# Fitting a minibinder to a helical patch on a CRAL-TRIO domain

A hydrophobic patch with polar borders asks two things of a binder: cover the nonpolar side chains without crowding them, and leave the surrounding polar groups with partners. The patch here belongs to a CRAL-TRIO domain-containing protein from flowering plants (Mesangiospermae), and a 94-residue minibinder lies across it. All structures and binding outcomes below are predictions, with no laboratory measurement behind them.

Target sequence: MDQKHEMAVSKMRELVETQGIPTQKCLDQTFLRFLKAKSMNPEKAAKMFVEREKWREEFVPLGFIPESEIADQLGDKKIYLQGLTKIGQHPFLICISSRHFTSASKDPLQFKKFIVYLFDKAIASSFNEGKEIGNEKIMAAVDLKSFPYKSIDARGFTITFNLLKAYYPGRLGKMYMLNAPGFFVSFWRMFSVFLDKDIQERIIFVSSEKEKESFIKEIGGEILPEENGGQSKLIAVQDVIIHSQINDPMS

Starting binder: SLSDEEKKTLEYLYTNGEGQSGPIEVTVPKNVPLSKEFLRKFGEAFAKYKKKFSELTNLEELSEDEILDKVDELQELFKPLMDITEEENRRAAQ

In silico complex, binder last:
């Protein structure tokens, strides 16, 4: 970390502590993610961090989202946590969208809890005791093969990206749209006007054979499902066991 | 015998509406003439969508709830475009 970044992190840490929040357990890298989201402005980054900490205390008072509170979303069995990517060792989430799923509008609070559960669990899966195995970014894919246009859930996408923007800065690596039908591309062009530029740049539609090859090389065949060009079976997110005693999402 | 509106709809679909903010790309039947009923219905639905889309300004000033309302409104205008396209595709396949 260069001197410019060190100075900004130190200033941000001071500002956060002035607000009464101890920072001894916070990694410098955590503060750097917030600084980058606020154009390296320590005052704005500190405000963002303090708001995130207050939000977690209220929204995740147990430190995790109990699976009993998100049973409808888990019951769809559409979200899978496959392991760490070959390039970068990022936790990899994949949505198989052709399966039945419960829309965000049915229970927006449960949907928000489900998204927080996914992000927290993916992040936790990227850490092991004393290890650099995990990485700060989550890689995601949405497999849109046979996706019906009636299942488009614009509110669900909005909730998801608003949570990322507000409370998980710097955590989205890339989100790959696989096998997207034309109507979904059109929907996405419309929807993307509601996304800030940083998030837009991370959404990648995979269509050409060259793009598919690049995707497979980046994620790695050992964790990709067979339907997406790999050798892995699907591992439902609720079936993933986290053995780590250290949980980075807490700091 | 196509109206001006039907001609505009046909021209848009032939070019796939690319290169503008909020374009719509739809798959229409090939090798079968598009019906005048479809051109009229699609044109009317697209005009409503385009008008609402063009009214999107100052999005950074909106609350989360206001953004969600705008998203809902545009999705409801998007759905008829897909329904009308699917109906024409079924007609053309017969």
């Amino acid at each position: 970390m260069d001197q410019k970044h060190e100075m900004a992190v130190s200033k941000m840490r001071e500002l956060v502590e002035t607000q009464g929040i101890p920072t001894q357990k916070c990694l410098d890298q955590t503060f750097l993610r917030f600084l980058k989201a606020k154009s390296m402005n320590p005052e704005k980054a500190a405000k963002m961090f303090v708001e995130r900490e207050k939000w977690r205390e209220e929204f995740v008072p147990l430190g995790f989202i109990p699976e009993s509170e998100i049973a409808d979303q888990l019951g769809d069995k559409k979200i899978y946590l496959q392991g760490l990517t070959k390039i970068g060792q990022h936790p990899f989430l994949i949505c198989i969208s052709s399966r039945h799923f419960t829309s965000a509008s049915k229970d927006p609070l449960q949907f928000k809890k489900f998204i927080v559960y996914l992000f927290d669990k993916a992040i936790a899966s990227s850490f092991n005791e004393g290890k650099e195995i995990g990485n700060e970014k989550i890689m995601a894919a949405v497999d849109l093969k046979s996706f019906p246009y009636k299942s488009i859930d614009a509110r669900g996408f909005t909730i998801t990206f608003n949570l990322l923007k507000a409370y998980y800065p710097g955590r989205l690596g890339k989100m790959y749209m696989l096998n997207a039908p034309g109507f979904f591309v059109s929907f996405w062009r419309m929807f993307s006007v509601f996304l800030d530029k940083d998030i837009q740049e991370r959404i990648i539609f995979v269509s050409s054979e060259k793009e598919k090859e690049s995707f497979i090389k980046e994620i790695g065949g050992e964790i990709l499902p067979e339907e997406n060009g790999g050798q892995s079976k699907l591992i439902a997110v609720q079936d993933v066991i986290i053995h780590s005693q250290i949980n980075d999402p807490m700091s | 015998s196509l109206s001006d509106e039907e001609k505009k709809t046909l021209e848009y679909l032939y070019t796939n509406g690319e290169g503008q903010s909020g374009p719509i790309e739809v798959t229409v039947p090939k090798n079968v003439p598009l019906s005048k009923e479809f051109l009229r219905k699609f044109g009317e639905a697209f005009a409503k969508y385009k008008k609402k889309f063009s009214e999107l300004t100052n999005l950074e000033e909106l609350s989360e709830d206001e953004i969600l309302d705008k998203v809902d409104e545009l999705q409801e205008l998007f759905k008829p475009l897909m329904d009308i396209t699917e109906e024409e595709n079924r007609r053309a396949a017969q």

Every residue named with a number above 94 is the target's, and the rest are the binder's. The target presents Phe183, Phe187, Met190, Phe191, Val193 and Phe194, bordered by Tyr149, Arg155, Asn162, Ser186 and Arg189. The binder's second helix supplies most of the contacts. Each step makes one substitution in the parent, the best design so far.

## The second helix and its neighboring strand

The first step changes lysine 70 to glutamine, where the binder's lysine rests against the target's Phe194. With this substitution applied, binding is presumably maintained. Glutamine leans on the same ring, which suggests that the contact depends on the side chain's carbon stem more than its charge. The parent keeps lysine.

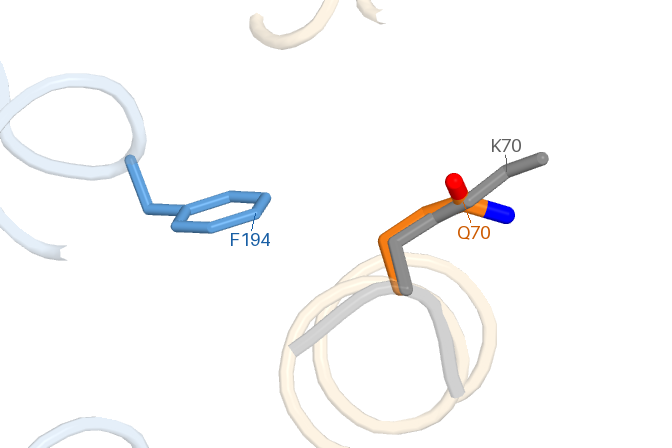
Lysine 70 to glutamine beside Phe194, with the old side chain in gray, the new one in orange and the target in blue. Each close-up shows one of several predicted models, with close polar atoms joined by dashes; the discussion ignores those that don't recur across predictions.

Next comes glutamine 75 to tyrosine. The glutamine lies against Ile152 and Ala154 and hydrogen-bonds to their backbone. Predicted affinity for the target improves. Tyrosine gives up those hydrogen bonds in this model, but it still covers both residues and also reaches Phe187 and Met190. Burying a broad ring against this nonpolar surface probably outweighs the lost polar contacts. The Tyr75 design becomes the parent.

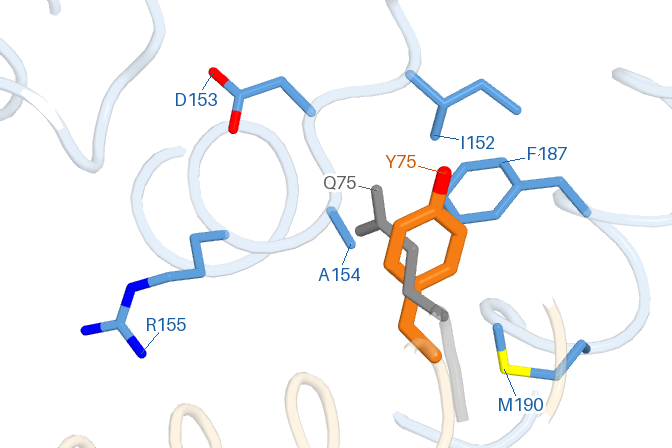
Glutamine 75 to tyrosine among the target's Ile152, Ala154, Phe187 and Met190.

Aspartate 69 to alanine removes a helix carboxylate that only grazes Arg155. In the presence of alanine, modelled binding appears unaffected. The methyl group makes no lasting contact with the target, so the acid seems to contribute little despite the nearby positive charge. The parent is unchanged.

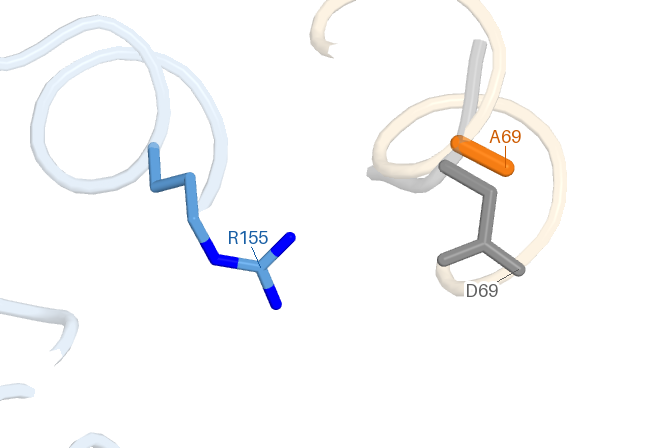
Aspartate 69 to alanine near the target's Arg155.

On the binder's second strand, valine 26 to isoleucine enlarges a residue that just brushes Ser186. This variant will presumably bind on par with the parent. Isoleucine makes the same glancing contact, and its extra carbon apparently finds nothing useful to cover. Valine stays.

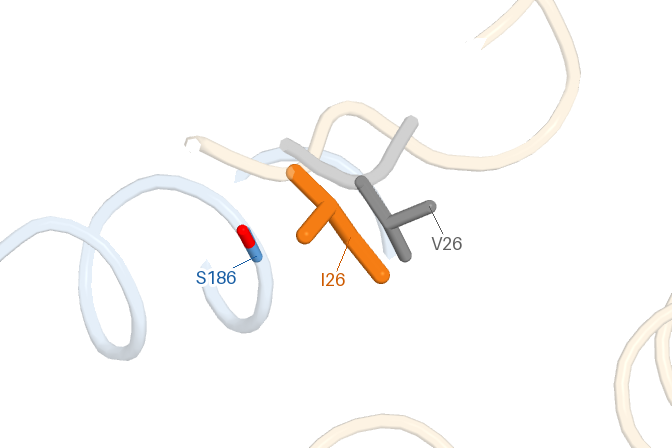
Valine 26 to isoleucine near the target's Ser186.

## Around Met190 and Phe194

Leucine 74 to isoleucine moves the branch point of a helix side chain that sits on Met190 and Phe194. The modelled interface binds no differently. Isoleucine keeps both partners, while gains and losses appear elsewhere, including loss of the salt bridge from Glu25 to Arg189. Either shape seems to fit, and the parent retains leucine.

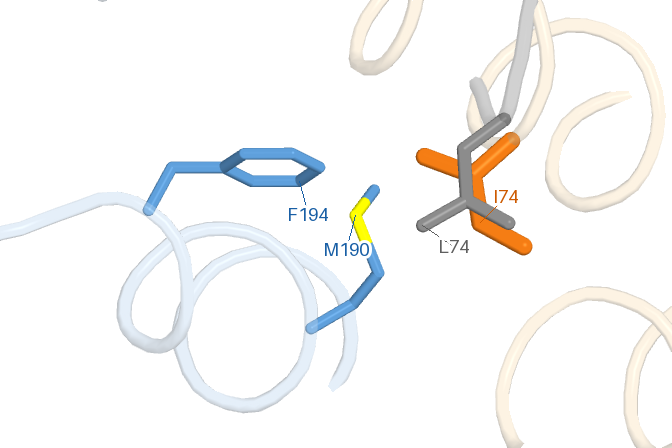
Leucine 74 to isoleucine against the target's Met190 and Phe194.

Leucine 56 to asparagine alters a binder loop residue that also lies against Phe194. With asparagine in place, binding is presumably much reduced. The amide makes no steady target contact, and the binder shifts its pose. Glu25 loses its backbone hydrogen bond to Ser186 and its salt bridge with Arg189, ending up near the like-charged Glu211. The leucine probably helps hold the binder in register through a nonpolar contact that an amide replaces poorly, and it stays.

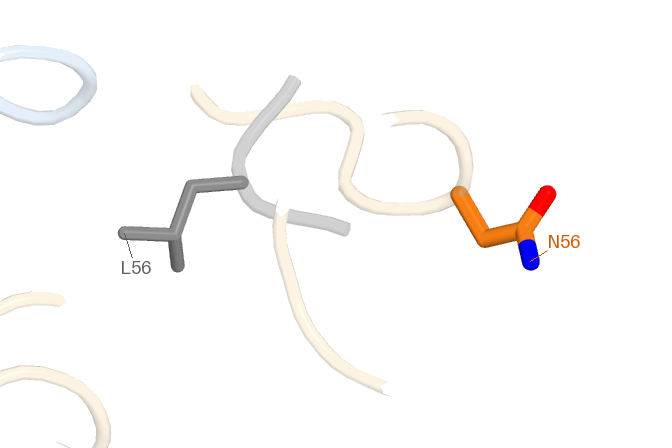
Leucine 56 to asparagine, with the old binder overlaid on the new pose and no target residue near enough to draw.

## Along the second helix

Phenylalanine 78 to glutamine replaces a ring nestled against Ser186, Phe187 and Met190. Predicted affinity worsens sharply. Glutamine hydrogen-bonds to the backbone of Ser186 but loses the ring's packing, and Tyr75 and Met82 slip off Ala154 and Tyr149, respectively. A polar contact appears to be poor compensation for uncovering this surface. The substitution is dropped.

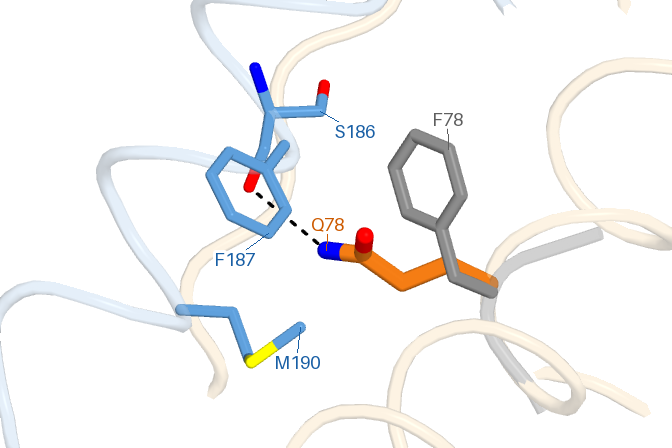
Phenylalanine 78 to glutamine by the target's Ser186, Phe187 and Met190, with the old binder overlaid on the new pose.

Glutamate 64 to lysine reverses the charge of a residue that rests on Asn162. In the presence of lysine, predicted binding appears greatly diminished. The new side chain only skims Asn162 and Tyr167, and farther away Asp83 loses a hydrogen bond with Tyr149. The target's Lys112 is nearby, so repulsion between positive charges may add to the cost of the lost packing. Glutamate remains.

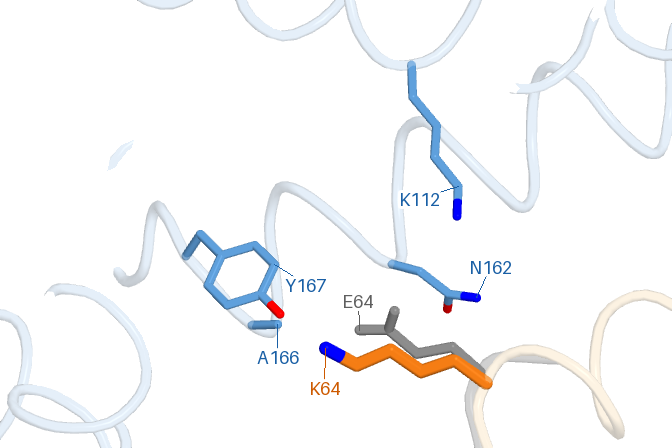
Glutamate 64 to lysine near the target's Lys112, Asn162, Ala166 and Tyr167.

Leucine 68 to methionine puts a more flexible chain where leucine meets Arg155, Thr158 and Ile159. The methionine variant will presumably bind about as well as the parent. It touches the same residues, suggesting that a nonpolar side chain of roughly this size suffices. The parent keeps leucine.

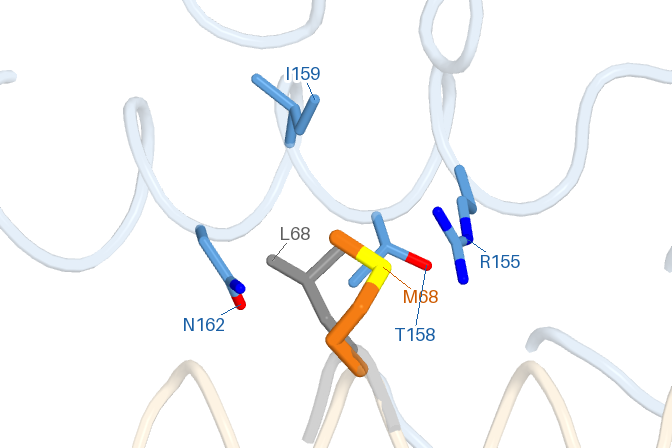
Leucine 68 to methionine beside the target's Arg155, Thr158, Ile159 and Asn162.

Valine 71 to leucine adds a carbon to a residue lodged among Ala154, Phe191 and Phe194. For this variant, the modelled interface binds far worse. Leucine reaches the same partners, but Lys70 loses Phe194, and Tyr75 loses Ala154 and Met190. The larger side chain probably props the helix away from the target, spoiling its neighbors' fit. Valine is retained.

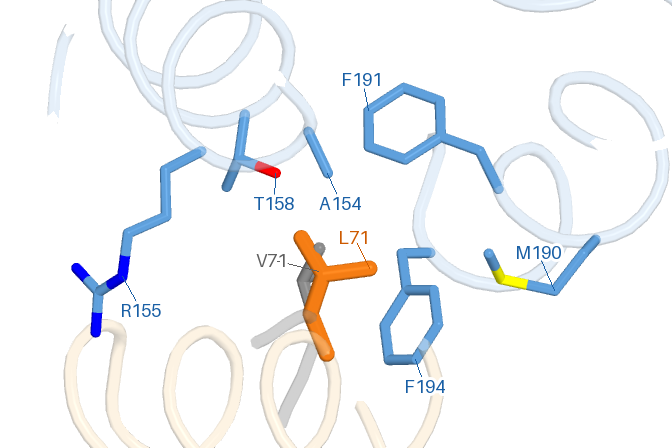
Valine 71 to leucine among the target's Ala154, Met190, Phe191 and Phe194.

Phenylalanine 78 to tyrosine adds a hydroxyl to the ring that covers Ser186, Phe187 and Met190. With this substitution applied, binding is presumably much weaker. Tyrosine hydrogen-bonds to the backbone of Phe183 and Phe187, but of its former packing partners only Phe187 remains. Like glutamine, it gains hydrogen bonding while losing packing, so this spot seems to prefer a wholly nonpolar ring. Phenylalanine stays.

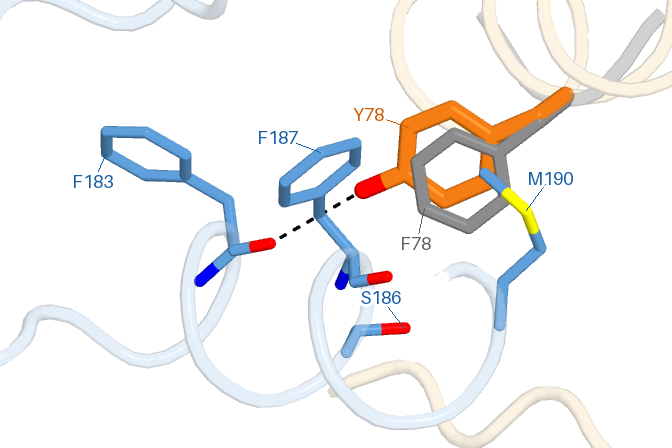
Phenylalanine 78 to tyrosine among the target's Phe183, Ser186, Phe187 and Met190.

## A loop behind the interface

Leucine 13 to proline changes a binder loop residue with no sustained target contact. Predicted affinity improves greatly. Proline has no steady contact either, but Pro23 now packs against Arg189 and forms a backbone hydrogen bond with it, and Leu59 meets Val193. Meanwhile, Tyr75 and Phe78 lose Met190, and Glu25 no longer packs against Arg189. Proline restricts the backbone and may favor a loop shape that presents Pro23 well, though the contacts alone do not explain so large a gain. This design, carrying Pro13 and Tyr75, becomes the parent.

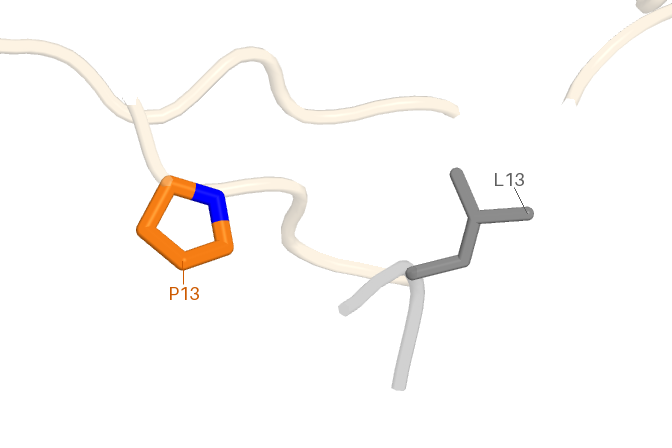
Leucine 13 to proline, with the old binder overlaid on the new pose and no target residue near enough to draw.

## The helix facing Met190 and Arg155

Leucine 74 to alanine trims the side chain lying on Met190 and Phe194 to a methyl group. In its presence, modelled binding appears unaffected. Alanine still touches both residues, and Tyr75 regains Met190, perhaps offsetting the lost bulk. The parent is unchanged.

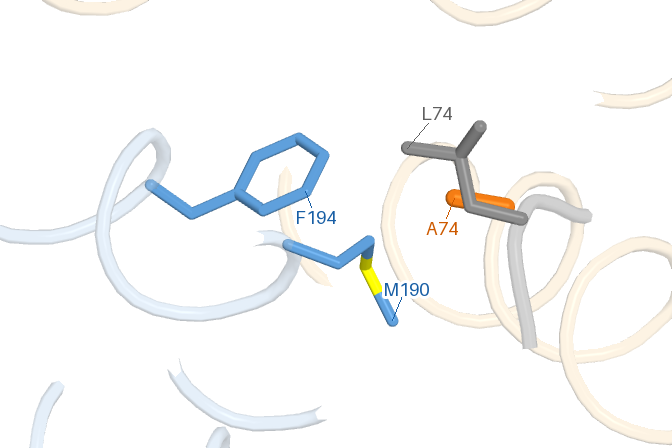
Leucine 74 to alanine against the target's Met190 and Phe194.

Leucine 74 to threonine brings a hydroxyl into that same contact with Met190 and Phe194. This variant will presumably show binding on par with the parent. Threonine keeps Met190 but loses Phe194, and Tyr75 again picks up Met190. With isoleucine, alanine and threonine all tolerated, the position appears undemanding despite its hydrophobic partners. Leucine stays.

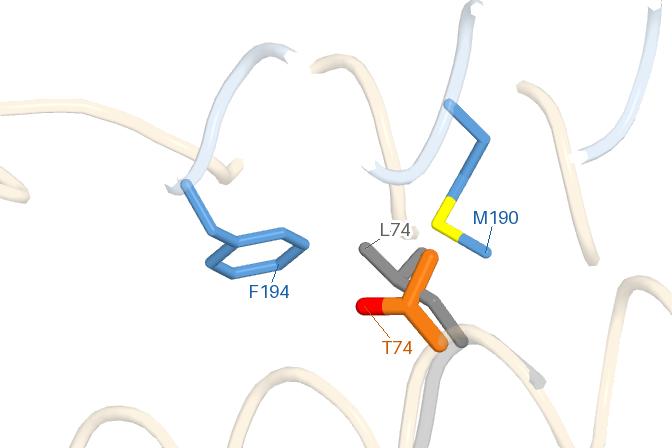
Leucine 74 to threonine beside the target's Met190 and Phe194.

Aspartate 72 to glutamate lengthens an acid that packs against Arg155 and forms a salt bridge with it. The variant is predicted to bind far worse. It yields no reliable model of the complex, so its contacts cannot be read. Since the charge is preserved, the extra methylene may misplace the carboxylate, but that remains a guess. Aspartate is kept.

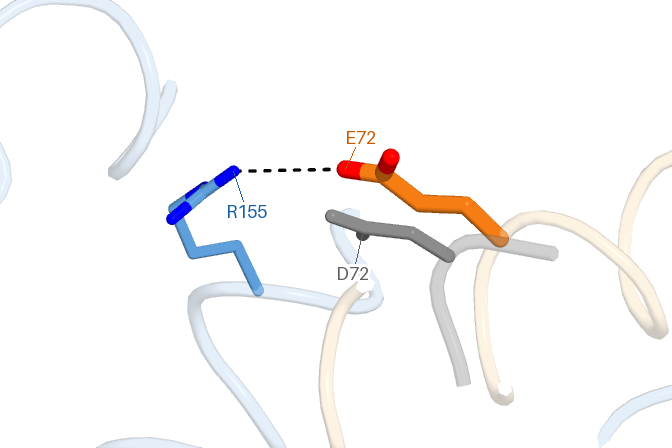
Aspartate 72 to glutamate near the target's Arg155.

## The complex as a whole

The best design combines glutamine 75 to tyrosine with leucine 13 to proline. It is predicted to bind far better than the starting binder, and its interface is modelled with confidence.

Final binder: SLSDEEKKTLEYPYTNGEGQSGPIEVTVPKNVPLSKEFLRKFGEAFAKYKKKFSELTNLEELSEDEILDKVDELYELFKPLMDITEEENRRAAQ

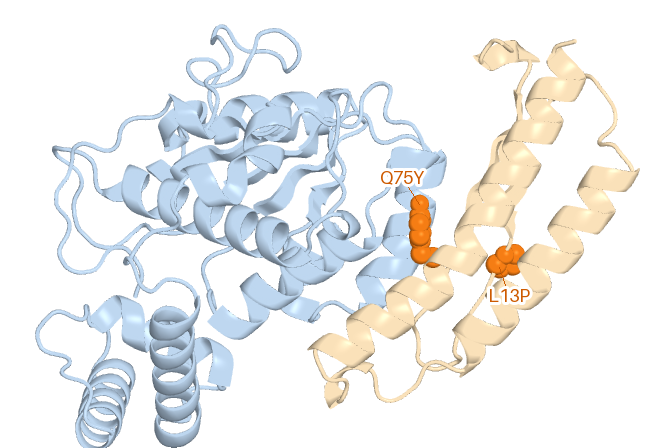
The final complex, with the target in pale blue, the binder in pale orange and the side chains that differ from the start as orange spheres.

The predictions favor a closely fitted nonpolar core: a small valine at binder position 71 against Ala154, Phe191 and Phe194, phenylalanine at 78 on Ser186 and Phe187, and leucine at 56 on Phe194. Tyrosine suits position 75, where it covers Ile152, Ala154 and Phe187 and, in the final model, hydrogen-bonds to the Ile152 backbone.

At the borders, they favor the short aspartate at 72 for Arg155 and glutamate at 64 by Asn162. Pro23 and Glu25 engage Arg189, apparently helped from a distance by proline at 13. Positions 26, 68, 69, 70 and 74 accept the alternatives tried, without predicted gain.

The changes to avoid are extra bulk at 71, polar groups at 56 or 78, a positive charge at 64 and a longer acid at 72. In these models, even a chemically conservative substitution can be costly where the fit is close.